The target was a phage protein from Flavobacteriales, with the sequence: MKRQNKYRKFQLQQKNIEALEKENSRFKRVYSEYENMSNELWNLENSNGEPVPDDFINAMVLQASYLEDEIEDWLLQFNEKKTKIQH

The starting nanobody, numbered sequentially along its chain, was: QLQLVESGGGLVQAGGSMRLSCAASGFILDQPMGWHRQAPGKQRELVAKIVRHRTTYDDSVKGRFTISRDNTKNTVYLQMNSLKVEDTAVYYCAALYYTESDVRYYWGQGTQVTVSS

Co-folded model of the target and the binder:
């Protein structure tokens, strides 16, 4: 079983994310920052043993949650638009 | 640069109500904003967040606190009802701000809320 970055929460939405990135430069920038932050959190958790202060990790998790909310909102609107067009 | 300024904090009796305001110096229509708090000796924790009209609350404040936004005033509010001594903390406004070239997080200076028994 492959070990996956637990901070990356949109794996099942990758087709929709790719479509949004192609169509909207603001979304592309937000998603790029999210990937950078989620990868950094993962690397810190799996580092070669140098401890990182809990306050620093907490701050990153809080900031990442804002990016997650923004991405979720974009995906919700994108999926709603697809549903309307199909009808 | 975006600046966030909190106001409305102070002393209030348990069971009372208080509204915090967070005024932003820049245009932030629809960008994520929220309220966090930090009590002495504890880590800063989420209170409430808003993205457009979708809201998220920490379980400890759900049903008592309401986050809202007035885009015409560039301001986010936190209405706090049924206040408890445990709600005593410095409350911080936060925003995710992005442009075509940058993504940044901003925090206000904080406002003290003290709930007395």
């Amino acid at each position: 079983m492959k070990r996956q970055n637990k901070y990356r929460k949109f794996q099942l939405q990758q087709k929709n994310i790719e479509a949004l990135e192609k169509e909207n430069s603001r979304f592309k920038r937000v998603y790029s920052e999210y990937e950078n932050m989620s990868n950094e959190l993962w690397n810190l958790e799996n580092s070669n043993g140098e401890p990182v202060p809990d306050d620093f990790i907490n701050a990153m998790v809080l900031q990442a949650s804002y990016l997650e909310d923004e991405i979720e909102d974009w995906l919700l609107q994108f999926n709603e638009k697809k549903t309307k067009i199909q009808h | 640069q975006l600046q966030l300024v909190e106001s409305g904090g102070g002393l209030v009796q348990a069971g009372g109500s208080m509204r915090l305001s967070c005024a932003a110096s820049g245009f932030i229509l629809d960008q994520p904003m929220g309220w966090h708090r930090q009590a002495p000796g504890k880590q800063r924790e989420l209170v409430a967040k808003i993205v457009r009209h979708r809201t998220t609350y920490d379980d400890s404040v759900k049903g008592r606190f309401t986050i809202s936004r007035d885009n015409t005033k560039n301001t986010v509010y936190l209405q706090m009802n049924s206040l408890k001594v445990e709600d005593t903390a410095v409350y911080y406004c936060a925003a995710l701000y992005y442009t075509e070239s940058d993504v940044r997080y901003y925090w206000g200076q904080g406002t003290q809320v003290t709930v007395s028994s």

All structures and changes in binding described here were computed, and none was tested by experiment.

The first design combined G34->F in CDR1 with Y98->F in CDR3, and predicted affinity fell. In the starting nanobody, the backbone of G34 hydrogen-bonded to target Y66, while Y98 lay against target R26, V30 and E70 and hydrogen-bonded to E70. The edits added a ring at one site and removed a hydroxyl at the other, but no reliable pose emerged to show which mattered.

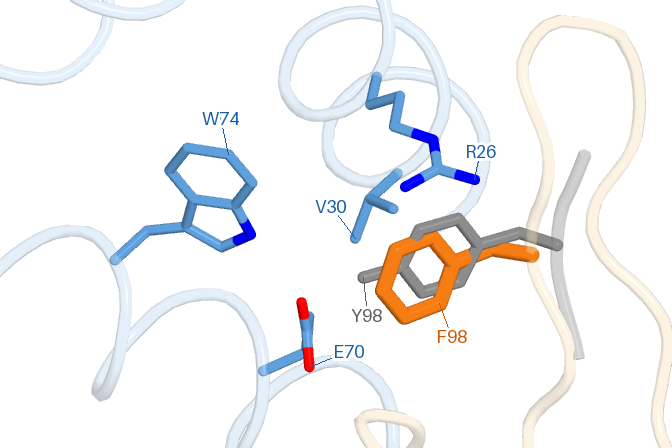
Y98->F overlaid on the earlier pose, with the old side chain gray, the new one orange, and target R26, V30, E70 and W74 blue. The close-ups each come from a single predicted structure, whose polar contacts are dashed; the text goes by what most predictions agree on, which may be fewer bonds.

Pairing G34->N with the CDR3 edit E100->D sent computed binding sharply down. Both original residues had used their backbones, G34 bonding to target Y66 and E100 to target R29. The variant could not be placed with confidence, so crowding by the new asparagine was only a possible cause.

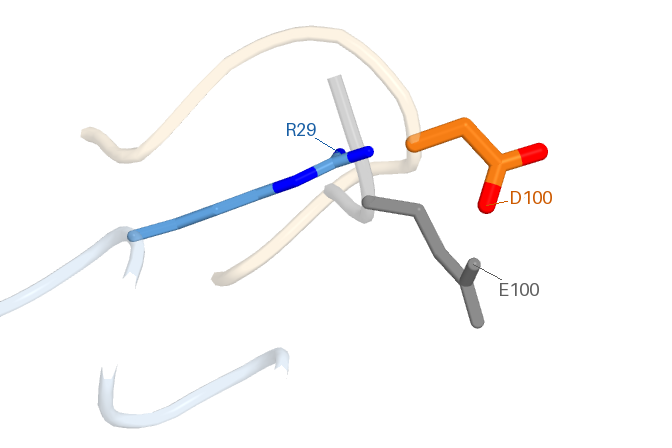
E100->D beside target R29.

K49->M in CDR2, again with E100->D, was predicted to weaken binding. K49 had hydrogen-bonded to target S65, rested against Y66 and formed a salt bridge with D69. Methionine kept a long chain but lacked the charged tip needed for the polar contacts, a plausible cost, although the new pose was uncertain.

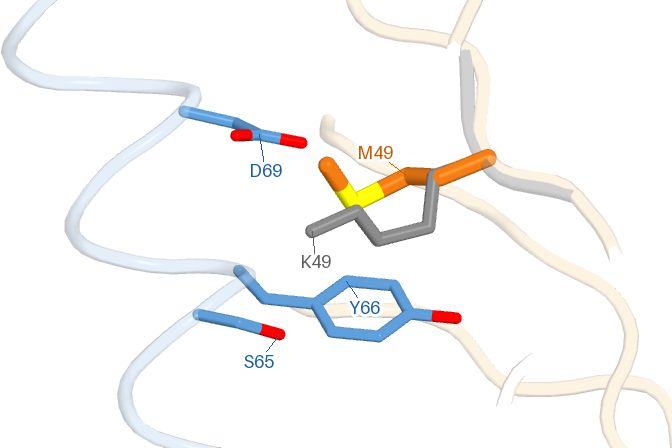
K49->M overlaid on the earlier pose, with target S65, Y66 and D69.

With G34->F alone, predicted affinity fell steeply. There was no dependable pose, but glycine's close approach to target Y66 suggested too little room for a ring. The contacts did not explain why the loss had been milder alongside Y98->F.

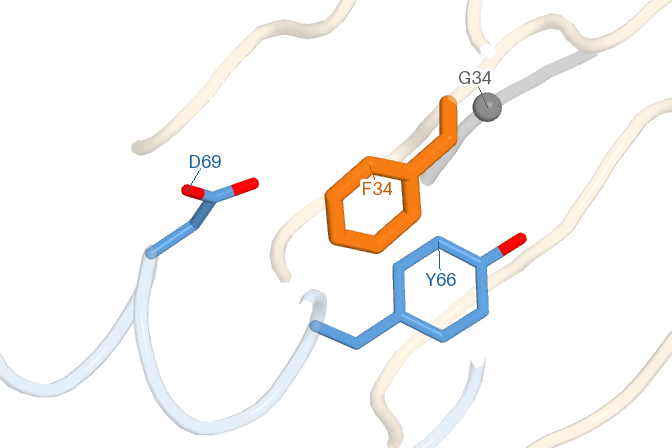
G34->F near target Y66 and D69.

R52->Q in CDR2 and S101->T in CDR3 left predicted affinity about the same. The arginine's salt bridge to target D73 gave way to hydrogen bonds from glutamine to target E70, D73 and Q77, perhaps an even exchange. S101 had only grazed target R29, and threonine found no lasting partner. The starting nanobody remained the best design so far.

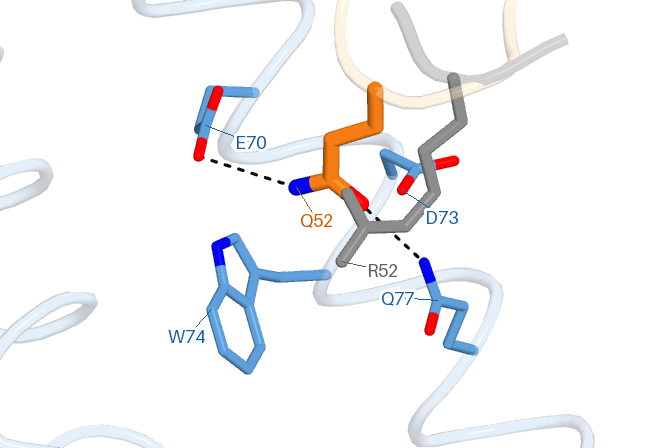
R52->Q among target E70, D73, W74 and Q77.

The single CDR3 edit Y105->F raised predicted affinity. Tyrosine had contacted target M37, Q63 and L67 and hydrogen-bonded to the backbone of Q63. Phenylalanine instead settled against target Q63 and Y66, and binder W107 gained contact with target L62. Losing the hydroxyl may have freed the ring to fit this largely nonpolar patch better. This became the best design so far, and F105 was carried forward.

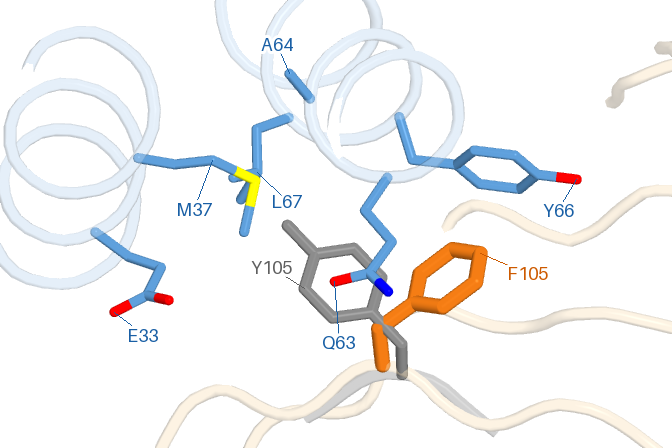
Y105->F with target E33, M37, Q63, A64, Y66 and L67.

When K49->L accompanied the reversal F105->Y, computed binding went far down. The nanobody adopted a different pose, with L49 against target A59 and Y105 against target F56. The lysine's bonds to target S65 and D69 were gone, as was the ring's contact with target Y66, so both edits could have contributed.

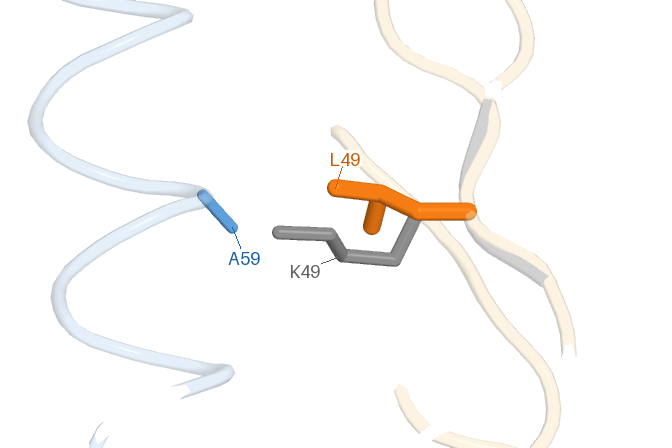
K49->L near target A59, with the old binder overlaid on the new pose.

A design carrying R52->F and Y98->L was predicted to bind about as well as the best design so far and was not kept. F52 replaced the salt bridge to target D73 with packing against target E70, D73 and W74. L98 retained target V30 but lost R26 and E70. Either both sites tolerated nonpolar replacements, or a gain offset a loss.

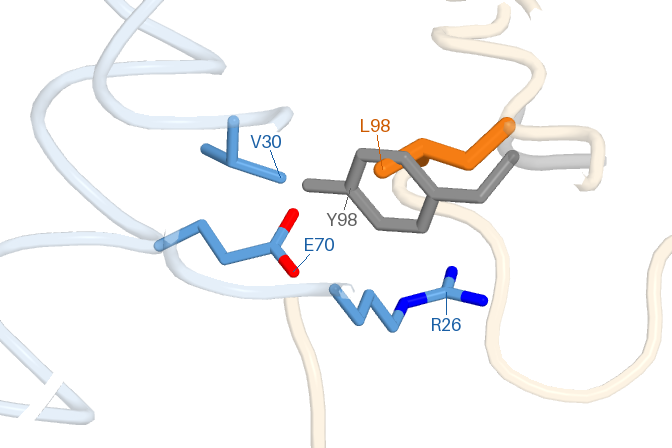
Y98->L with target R26, V30 and E70.

P32->V in CDR1 together with K49->Y greatly decreased predicted affinity. P32 had sat against target Y66 and E70, along the same stretch of helix where K49 paired with target D69. No trustworthy pose resulted, but tyrosine could not have supplied that salt bridge, and removing proline may also have loosened the loop.

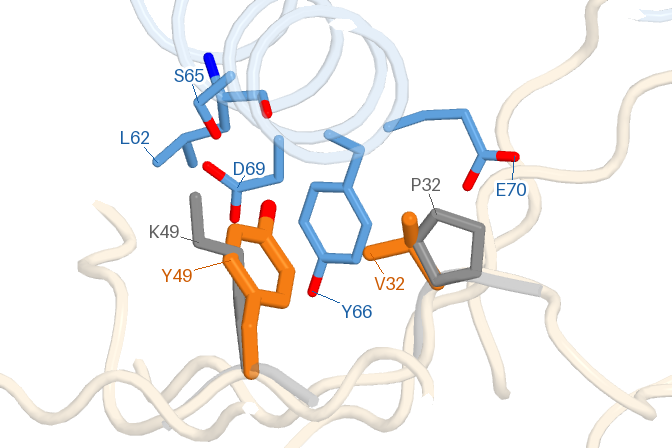
K49->Y and P32->V overlaid on the earlier pose, with target L62, S65, Y66, D69 and E70.

Two CDR2 edits, K49->V and R54->K, were predicted to weaken binding severely. K49 and R54 had formed salt bridges with target D69 and E72, respectively. Valine removed one positive charge, whereas lysine kept the other with a shorter reach. That made valine the likelier cause on chemical grounds, though the binding mode was unresolved.

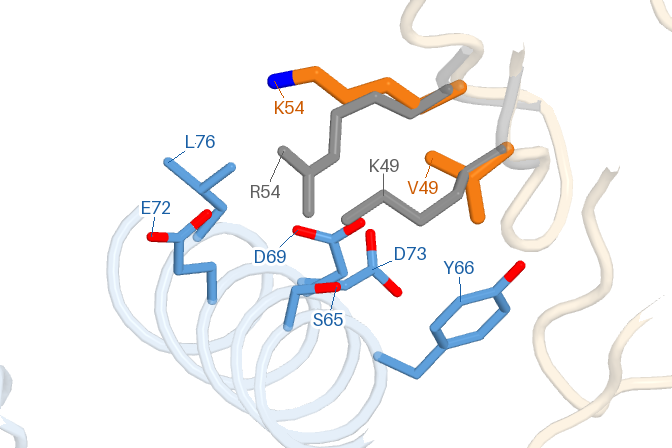
K49->V and R54->K overlaid on the earlier pose, with target S65, Y66, D69, E72, D73 and L76.

In CDR3, A94->Y with F105->M produced a large fall in predicted affinity. A94 had just brushed target Y66, which F105 contacted along with target Q63. A bulky tyrosine might have crowded this spot, and flexible methionine might have replaced the flat ring poorly. Without a credible pose, neither idea could be checked.

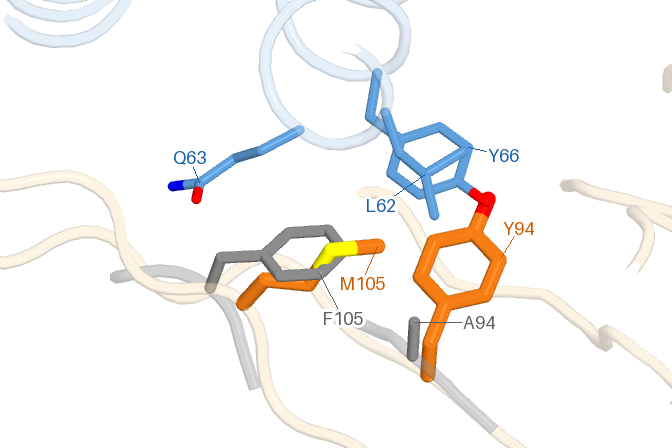
F105->M and A94->Y with target L62, Q63 and Y66.

The design with K49->W and F105->V was predicted to bind far worse. Both original side chains had leaned on target Y66. Tryptophan offered no charge for target D69, and valine had much less surface to bury than phenylalanine, though where either ended up was unclear.

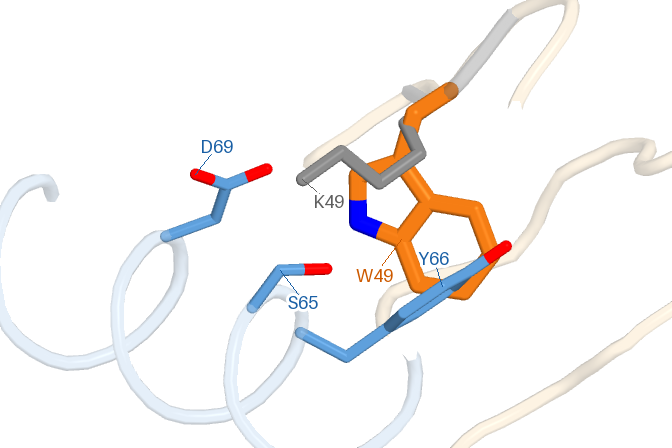
K49->W overlaid on the earlier pose, with target S65, Y66 and D69.

Y98->F on its own left computed binding essentially unchanged and was not carried forward. Phenylalanine met the same target residues as tyrosine, R26, V30 and E70, although binder V103 lost contact with target E33. The hydroxyl, which made no hydrogen bond to the target in the best design so far, appeared dispensable.

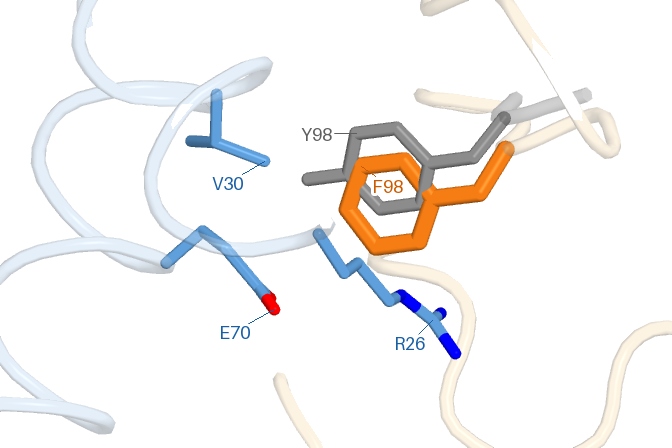
Y98->F with target R26, V30 and E70.

After K49->Y was combined with D102->Q in CDR3, predicted affinity decreased sharply. No convincing complex was obtained. Since D102 had only skimmed target R29, the more probable cause was the loss of the lysine's interactions with target S65, Y66 and D69.

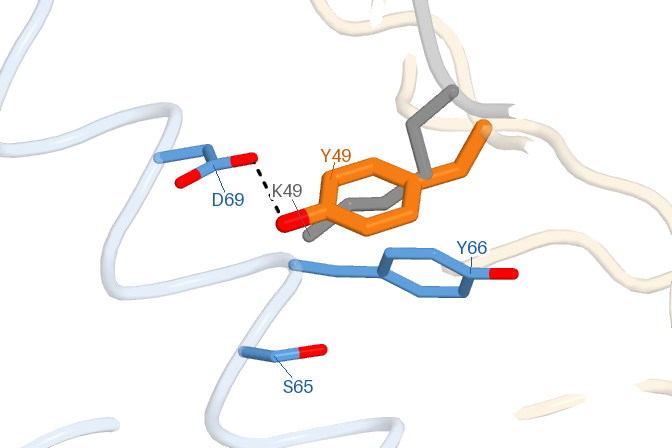
K49->Y with target S65, Y66 and D69.

M33->N in CDR1 plus E100->D was predicted to strengthen binding. Binder position 33 had only marginal contact with target Y66 before and after, while D100 rested on target S25 and R26, where E100 had merely grazed R29. Elsewhere, binder R52 gained a salt bridge to target E70, and binder Y98 a hydrogen bond to target W74. Both edits passed into the new best design so far, their separate contributions unresolved.

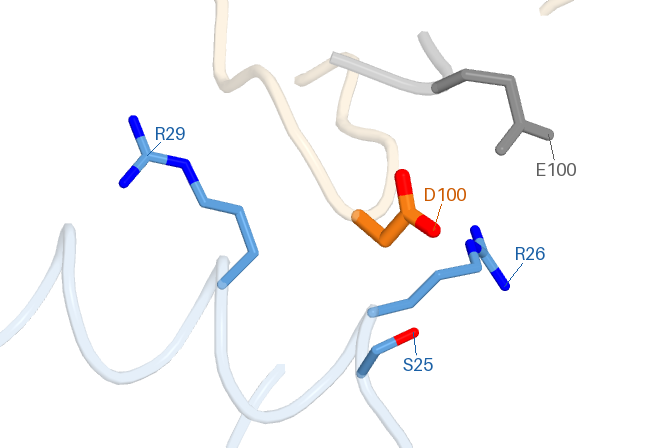
E100->D with target S25, R26 and R29, the old binder overlaid on the new pose.

The reversal D100->E made no appreciable difference to predicted affinity, so D100 stayed. Glutamate kept the contacts with target S25 and R26 and added a hydrogen bond to S25. With either acid serving equally well, M33->N was the likely source of the preceding gain. Its own contacts did not explain this, and an indirect effect on the shape of CDR1 was one possibility.

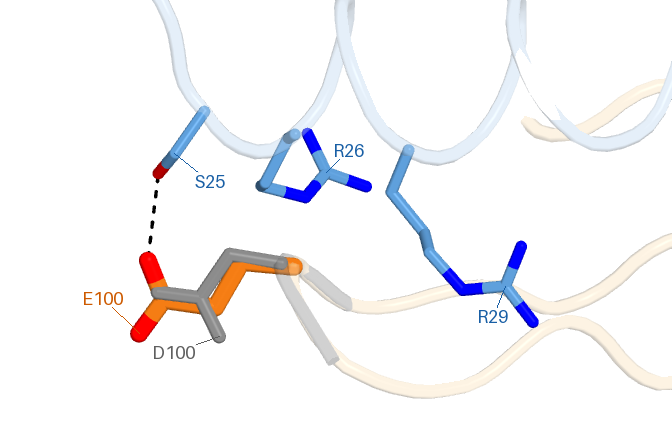
D100->E with target S25, R26 and R29.

With Y98->F and D100->Y together, computed binding went down. F98 still lay against target R26 and V30 but lost the hydrogen bonds to target E70 and W74. Y100 left target S25 and R26 and scarcely reached R29. Removing an acid near two target arginines may have been costly, although the hydroxyl of Y98 could also have mattered more in this background.

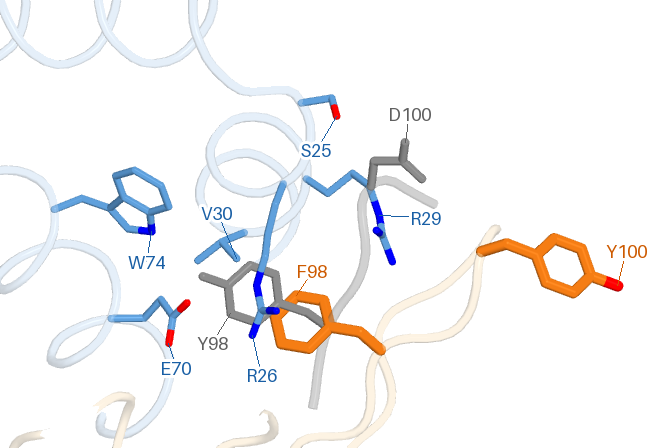
Y98->F and D100->Y with target S25, R26, R29, V30, E70 and W74.

With Y98->V and D100->E together, computed binding went up, and both edits were kept. V98 also held on to target R26 and V30 while giving up E70 and W74, and E100 had only faint contact with target R29. Binder Q31 gained a hydrogen bond to target R26, and binder V51 and R52 packed against target E70. Some contacts disappeared, including the backbone bond from G34 to target Y66. Because D100->E alone had been neutral, valine probably supplied the gain, perhaps by letting neighboring loops settle around a smaller side chain.

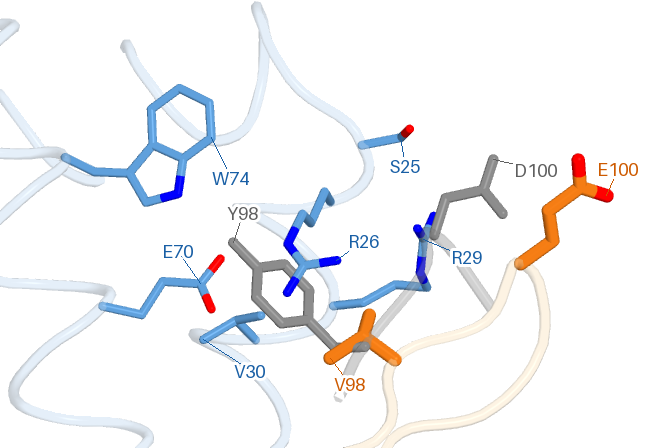
Y98->V and D100->E with target S25, R26, R29, V30, E70 and W74.

That design was the best overall, with a confidently modeled interface and a predicted affinity far above that of the start. Its net edits were M33->N, Y98->V and Y105->F, giving the sequence: QLQLVESGGGLVQAGGSMRLSCAASGFILDQPNGWHRQAPGKQRELVAKIVRHRTTYDDSVKGRFTISRDNTKNTVYLQMNSLKVEDTAVYYCAALYVTESDVRFYWGQGTQVTVSS

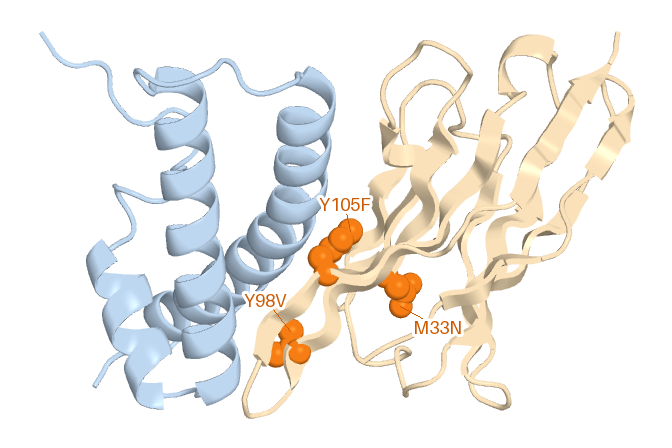
The whole final complex, with the target pale blue, the binder pale orange and the side chains that differ from the start as orange spheres.

Overall, the predictions favored a binder that surrounded target Y66 with close packing and met the adjacent acidic surface with positive charge. Binder P32, H36, L96 and F105 supplied the packing, with phenylalanine preferred over tyrosine at 105. Binder K49, R52 and R54 paired with target D69, D73 and E72, respectively. K49 appeared especially important, since every design that replaced it was predicted to bind worse, although each carried a second edit. Position 52 accepted glutamine or phenylalanine in the combinations tried, and framework residues Q43 and R44 extended the interface to target N58.

Facing target R26 and V30, the predictions favored a small nonpolar valine at binder position 98, with either acidic residue at 100. In CDR1 they favored asparagine at 33 and glycine at 34. They argued against adding a side chain at 34 or removing the charge at 49 and, less certainly because the edits came in pairs, against valine at 32, tyrosine at 94 or 100, and nonaromatic residues at 105.